The target is a transporter substrate-binding domain-containing protein from Micrococcales, or possibly one domain of it: MALAGILLLTACTSIPADAAGTSDRVRGGELRAGITHNPPWTDTSSGEPTGAEVALVESLARALDARVEWVEGSEAVLADALHEGELDMAVGGFTDDTPWTDQAAVTAVYREVRNDRGVTEKHVMLTRPGENRFLVTVEDHLRENGADR

The starting design is a minibinder of 94 residues: MEKEEFEKLKERAEKNAKKAKELGVDLKKYAGDLYAEDRIEEIVEKAMKEGKDGFEILRSKVQDAEYMIAKEEGDKEKLKEIKEEYLKMKFPLQ

The site on the target includes an exposed strand around W70 and E72, a neighbouring stretch from S74 to D80 where a helix begins, and loops carrying H37, S45, P49, P99 and W100. The binder lays its fourth helix across this surface and runs its tail along the strand. Nothing here has been assayed: all structures and all effects on binding are a model's predictions. Each trial edits the best design so far, which at first is the starting binder.

Following L87H and F91Q in the tail, how does the binder compare with the starting design? It is predicted to bind worse. The binder's F91 rests against the target's T44, G47, E48, P49 and W70, and its backbone hydrogen bonds to that of W70. Q91 makes no lasting contact, and H87 only grazes the target's V71, where L87 packed. The backbone bond from binder M89 to target E72 also goes. Polar side chains seem to loosen the tail, though the blame cannot be divided between the edits.

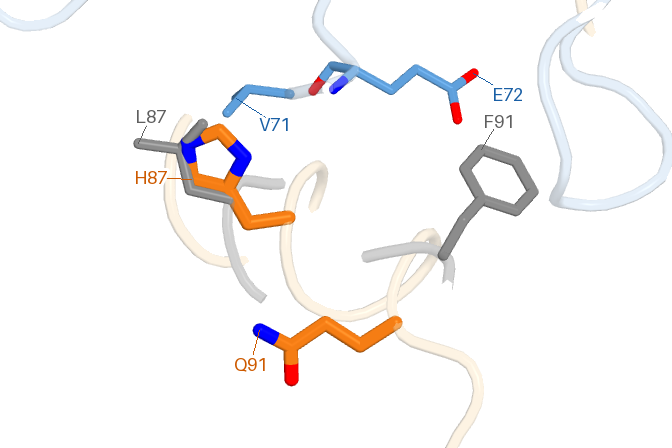
L87H and F91Q near target V71 and E72, with the old binder laid onto the new pose, old side chains in gray, new ones in orange and target residues in blue. The close-ups each come from a single predicted structure, whose polar contacts are dashed; the text counts only contacts that most of the models share.

What does F91Y do to the strength of the complex? It weakens it greatly in the prediction. The model can no longer place the binder with confidence, so there are no new contacts to read. Tyrosine adds only a hydroxyl, which suggests that the niche by the target's P49 and W70 accommodates a polar group poorly.

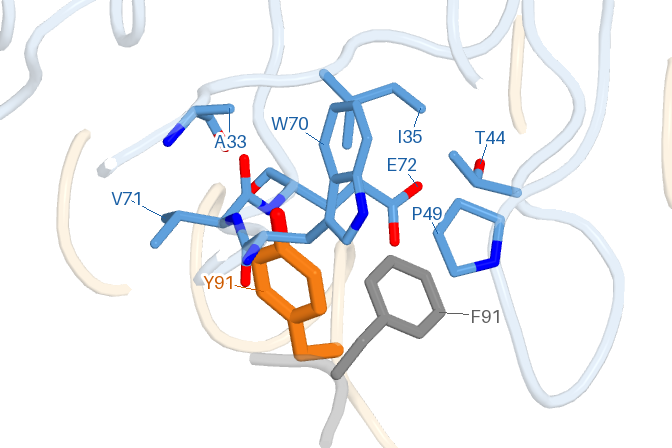
F91Y laid onto the earlier pose, among target residues including T44, P49 and W70.

Do D64E in the fourth helix and Q94P at the tail's end favour or disfavour binding? They strongly disfavour predicted binding, and no reliable pose emerges. Beforehand, the binder's D64 hydrogen bonds to the target's S74 and to the backbone of E75 and A76, while its Q94 merely brushes the surface. D64 has more to lose, but this pair does not isolate it.

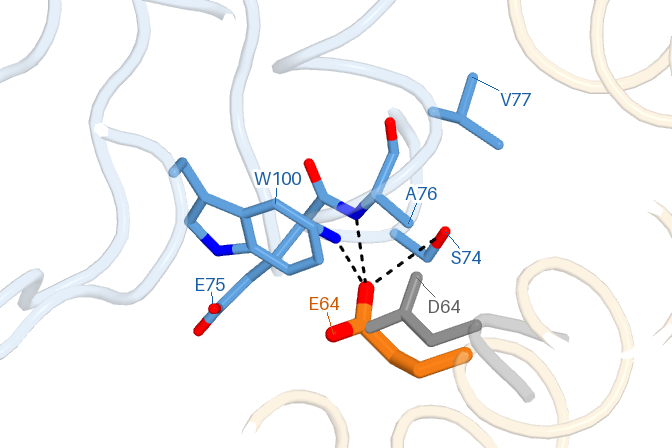
D64E beside target S74, E75, A76 and V77.

Does D64Q improve or worsen binding? It is predicted to worsen it greatly, leaving the binder's placement uncertain. A short, negative aspartate suits the start of a helix, where backbone NH groups lack partners, as at the target's E75 and A76. Glutamine is longer and neutral, and probably caps that helix less well.

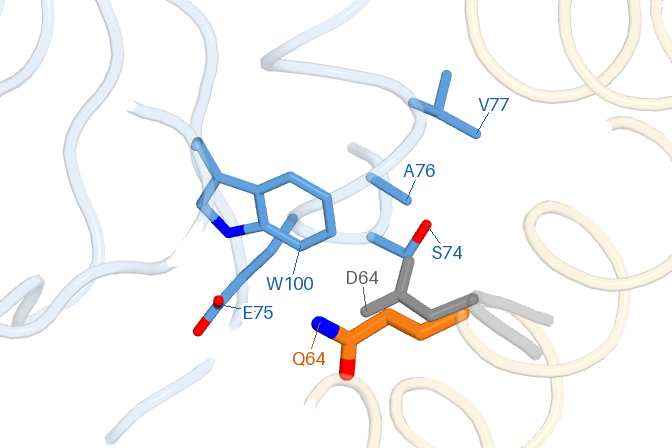
D64Q beside target S74, E75, A76 and V77.

Following D53E and D64E, both in the fourth helix, how does the binder compare with the best design so far? Its computed binding is far worse. E53 loses the hydrogen bond that D53 made to the target's H37. E64 keeps the hydrogen bonds to the target's S74, E75 and A76, but the binder's I57 leaves target H37 and its M89 loses the bond to target E72. The longer side chains may displace the binder, and a new salt bridge from its K71 to target D80 does not compensate.

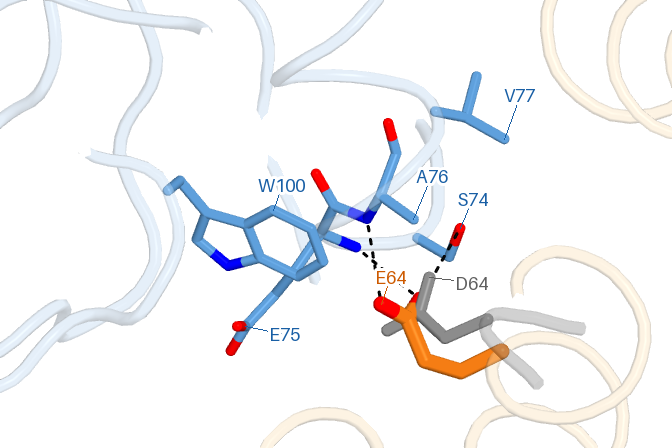
D64E, made together with D53E, near target S74, E75 and A76.

What do D53L and D64I do to the strength of the complex? They are predicted to weaken it severely, with no trustworthy pose. Neither hydrocarbon side chain can replace the aspartates' hydrogen bonds to the target's H37 and S74, a likely cost, although their separate effects are unknown.

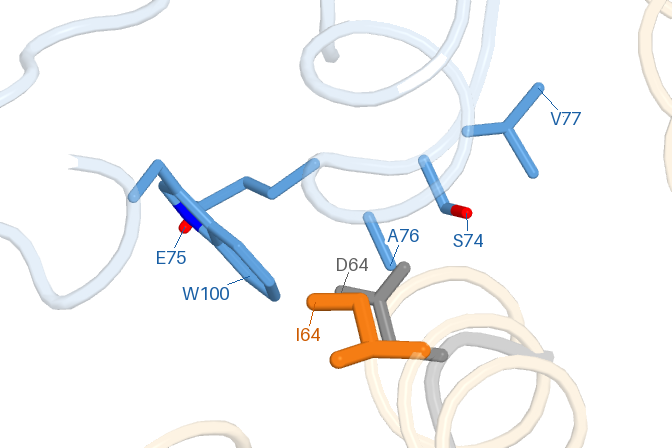
D64I laid onto the earlier pose, near target S74, E75 and A76.

Does Y30M, in the second helix, favour or disfavour binding? It disfavours it in the model. The binder's Y30 lies against the target's P99 and W100, whereas M30 only skims W100, and the neighbouring binder K29 loses contact with P99 too. A flat aromatic ring probably fits these rings better than a flexible chain does.

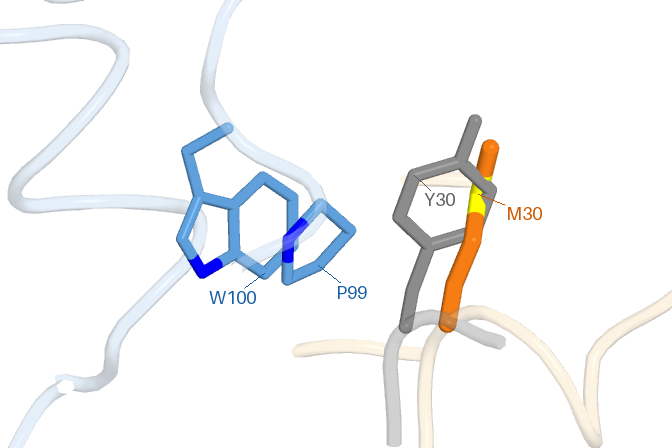
Y30M beside target P99 and W100.

Does D64E on its own improve or worsen binding? It sharply worsens predicted binding, and the model settles on no dependable pose. Glutamate keeps the charge and adds one methylene, so charge alone is evidently not enough. The reach of aspartate toward the target's S74, E75 and A76 appears to matter.

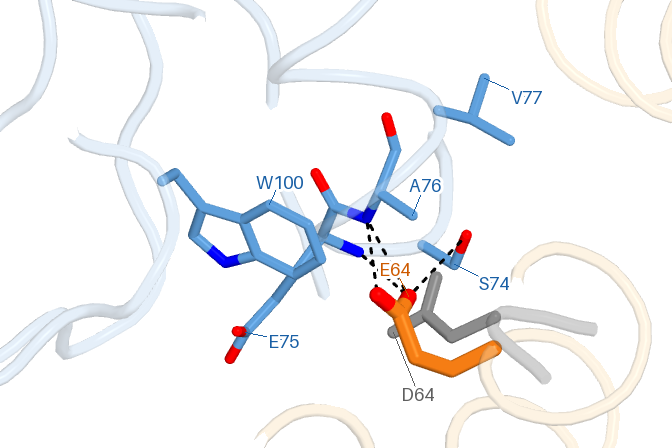
D64E alone, near target S74, E75, A76 and V77.

Following Y35F, in a binder loop, how does the design compare with the best so far? It is expected to bind worse. Neither ring touches the target steadily, yet the binder's D53 and I57 lose their contacts with target H37. The hydroxyl might support the binder's own shape, but direct contacts do not explain the result.

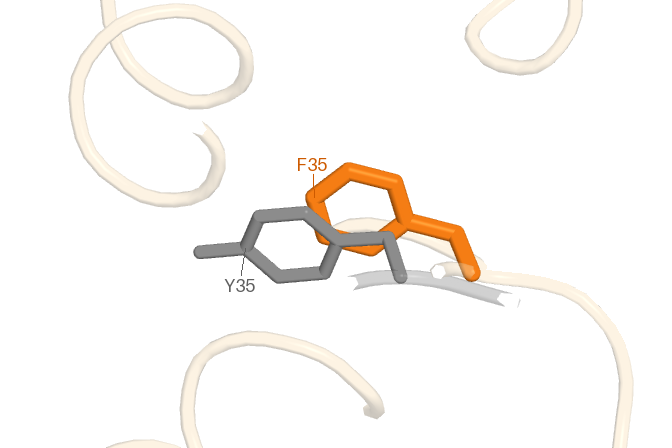
Y35F, with no target residue near enough to draw.

What do M68E in the fourth helix and I82L in the fifth do to the strength of the complex? They strengthen it greatly in the prediction, and both are carried forward. E68 lies against the target's W100, as M68 did, while L82 gives up the faint touch of I82 on target V77.

More changes around them. The binder's E56 and K71 gain hydrogen bonds to the target's H37 and Q103 respectively, and its K88 pairs backbones with target E72, although some packing is lost, including binder I57 on target H37. The interface seems to settle differently, and neither edit can be credited alone.

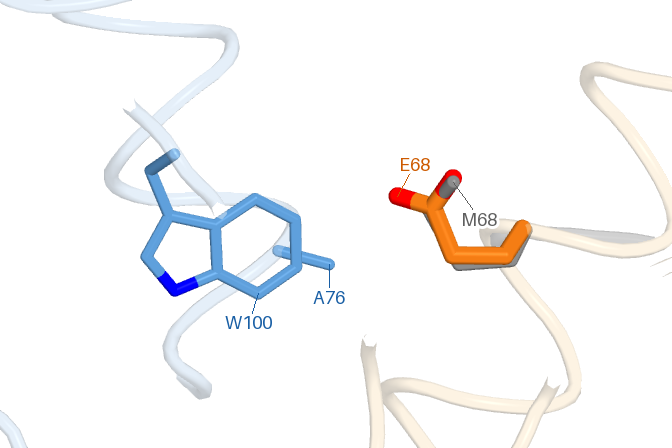
M68E beside target A76 and W100.

Does Y86M, in the fifth helix of this new best design, favour or disfavour binding? It strongly disfavours modelled binding. The binder's Y86 now sits against the target's V77, and so does M86. The ring may offer a shape that methionine lacks, but the contacts leave the loss unexplained.

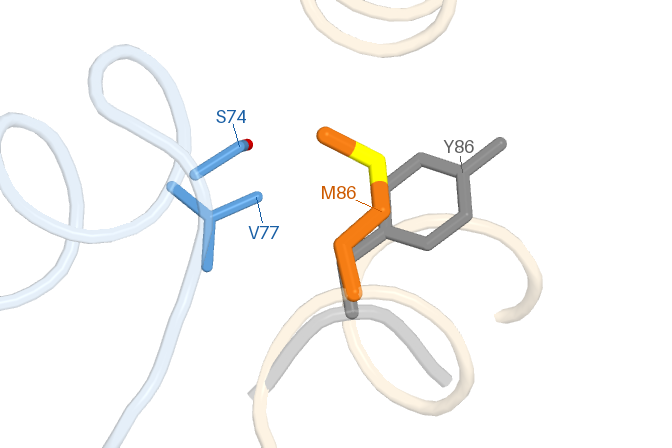
Y86M beside target S74 and V77.

Does Q63A, in the fourth helix, improve or worsen binding? It is predicted to worsen it greatly. Both side chains only graze the target's S74. Elsewhere, the binder's E56 lets go of target H37 and its Y86 leaves target V77, while its K52 gains a bond to target S45. Q63 may therefore help position other parts of the binder.

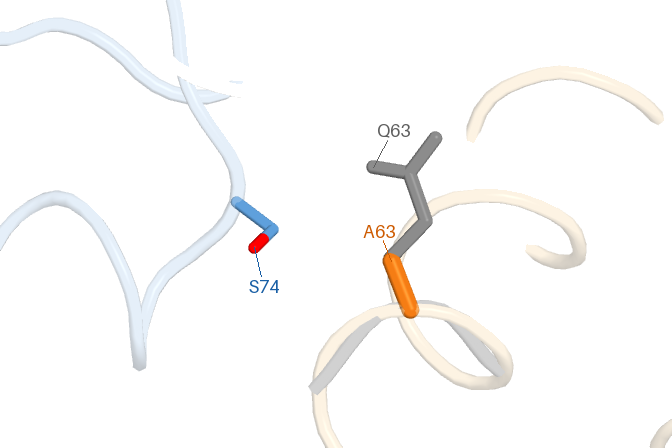
Q63A beside target S74.

Following E56L, in the same helix, how does the binder compare with the best design so far? It is predicted to bind better, and the edit is kept. E56 hydrogen bonds to the target's H37 and packs against it. L56 gives up that bond but nestles against both H37 and S45, and the binder's K52 gains packing and a hydrogen bond to the backbone of target S45. Leucine plausibly fits this patch better while removing a negative charge from beside an acidic surface.

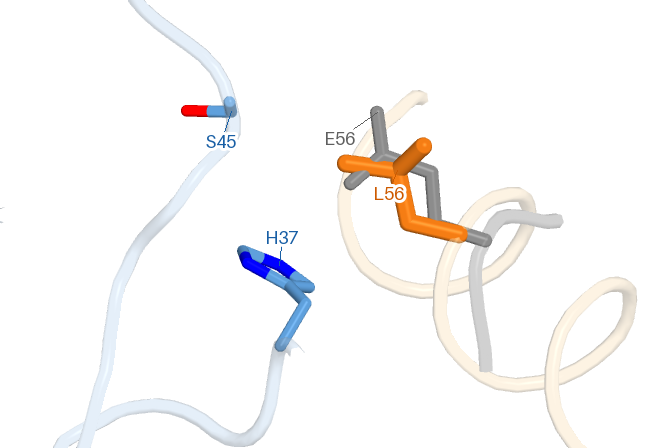
E56L beside target H37 and S45.

What do L56I and, in the fifth helix, E85K do to the strength of the complex? Nothing notable in the prediction, so neither is kept. I56 covers the target's H37 and S45 as L56 does, and binder position 85 has no stable contact with either charge. Unless the edits offset each other, either branched hydrophobic residue seems to serve at 56.

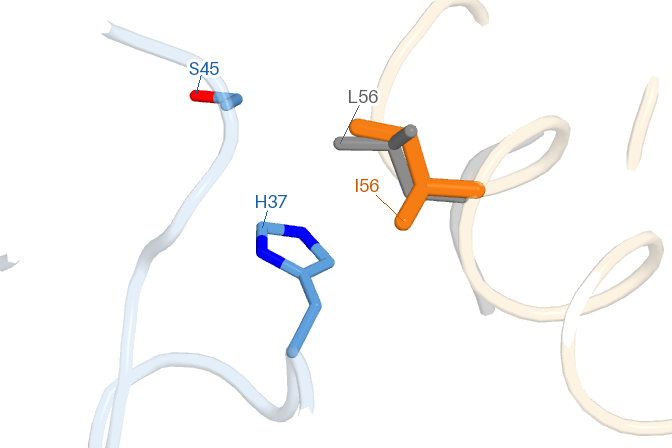
L56I beside target H37 and S45.

Does L93I, in the tail, favour or disfavour binding? It does neither in the model, and L93 stays. Leucine leans on the target's E30 and E69, while isoleucine only brushes the target's R67 and V68. That packing apparently contributes little.

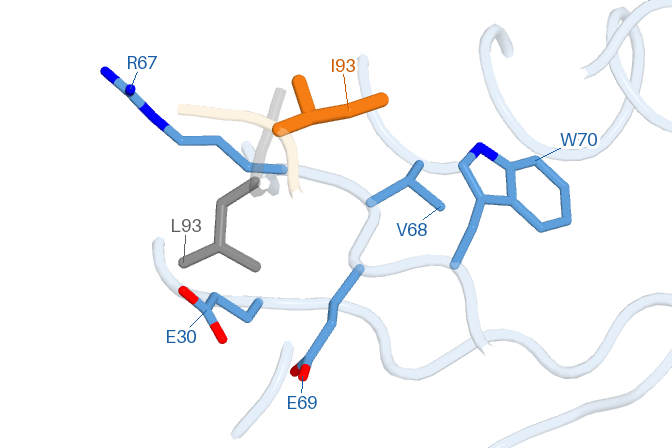
L93I near target E30, R67, V68 and E69.

Do D64N and Y67G, in the fourth helix, improve or worsen binding? They make computed binding far worse. N64 still bonds to the backbone of the target's E75 and A76, but loses the packing there and the hydrogen bond to S74. The binder's Y67 covers the target's A76, V77 and D80 and hydrogen bonds to D80, whereas G67 hardly reaches A76. Glycine can also destabilise a helix, so either edit or both could be responsible.

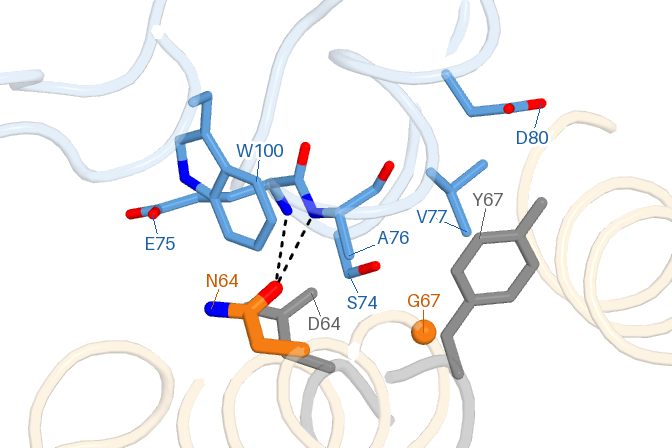
D64N and Y67G near target S74, E75, A76, V77 and D80.

The best design overall carries E56L, M68E and I82L, and is predicted to bind far better than the start, with a confidently modelled interface: MEKEEFEKLKERAEKNAKKAKELGVDLKKYAGDLYAEDRIEEIVEKAMKEGKDGFLILRSKVQDAEYEIAKEEGDKEKLKELKEEYLKMKFPLQ

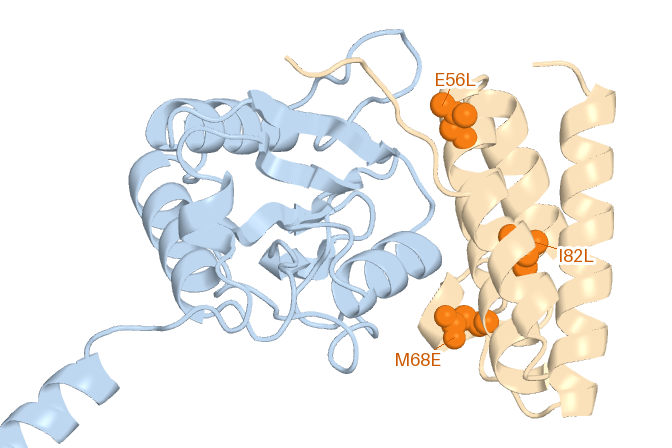
The whole final complex, with the target pale blue, the binder pale orange and the side chains changed by E56L, M68E and I82L as orange spheres.

Against this target, the predictions favour aspartate at binder position 64, bonding to the target's S74 and the start of the following helix. They favour phenylalanine at 91 by the target's P49 and W70, in a tail whose backbone pairs with the target strand. They also favour tyrosines at 30, against target P99 and W100, and at 86, against target V77, and a branched hydrophobic residue at 56, against target H37 and S45. The binder's E68 and L82 are supported as a pair, and its Y67 looks worth keeping for its contacts around target D80, though it is never edited alone.

The predictions argue against lengthening the side chain at binder position 64, adding polarity at 91, or trading the rings at 30 and 86 for methionine. They also argue against trimming the binder's Y35 or Q63, which appear to matter despite having little or no contact with the target.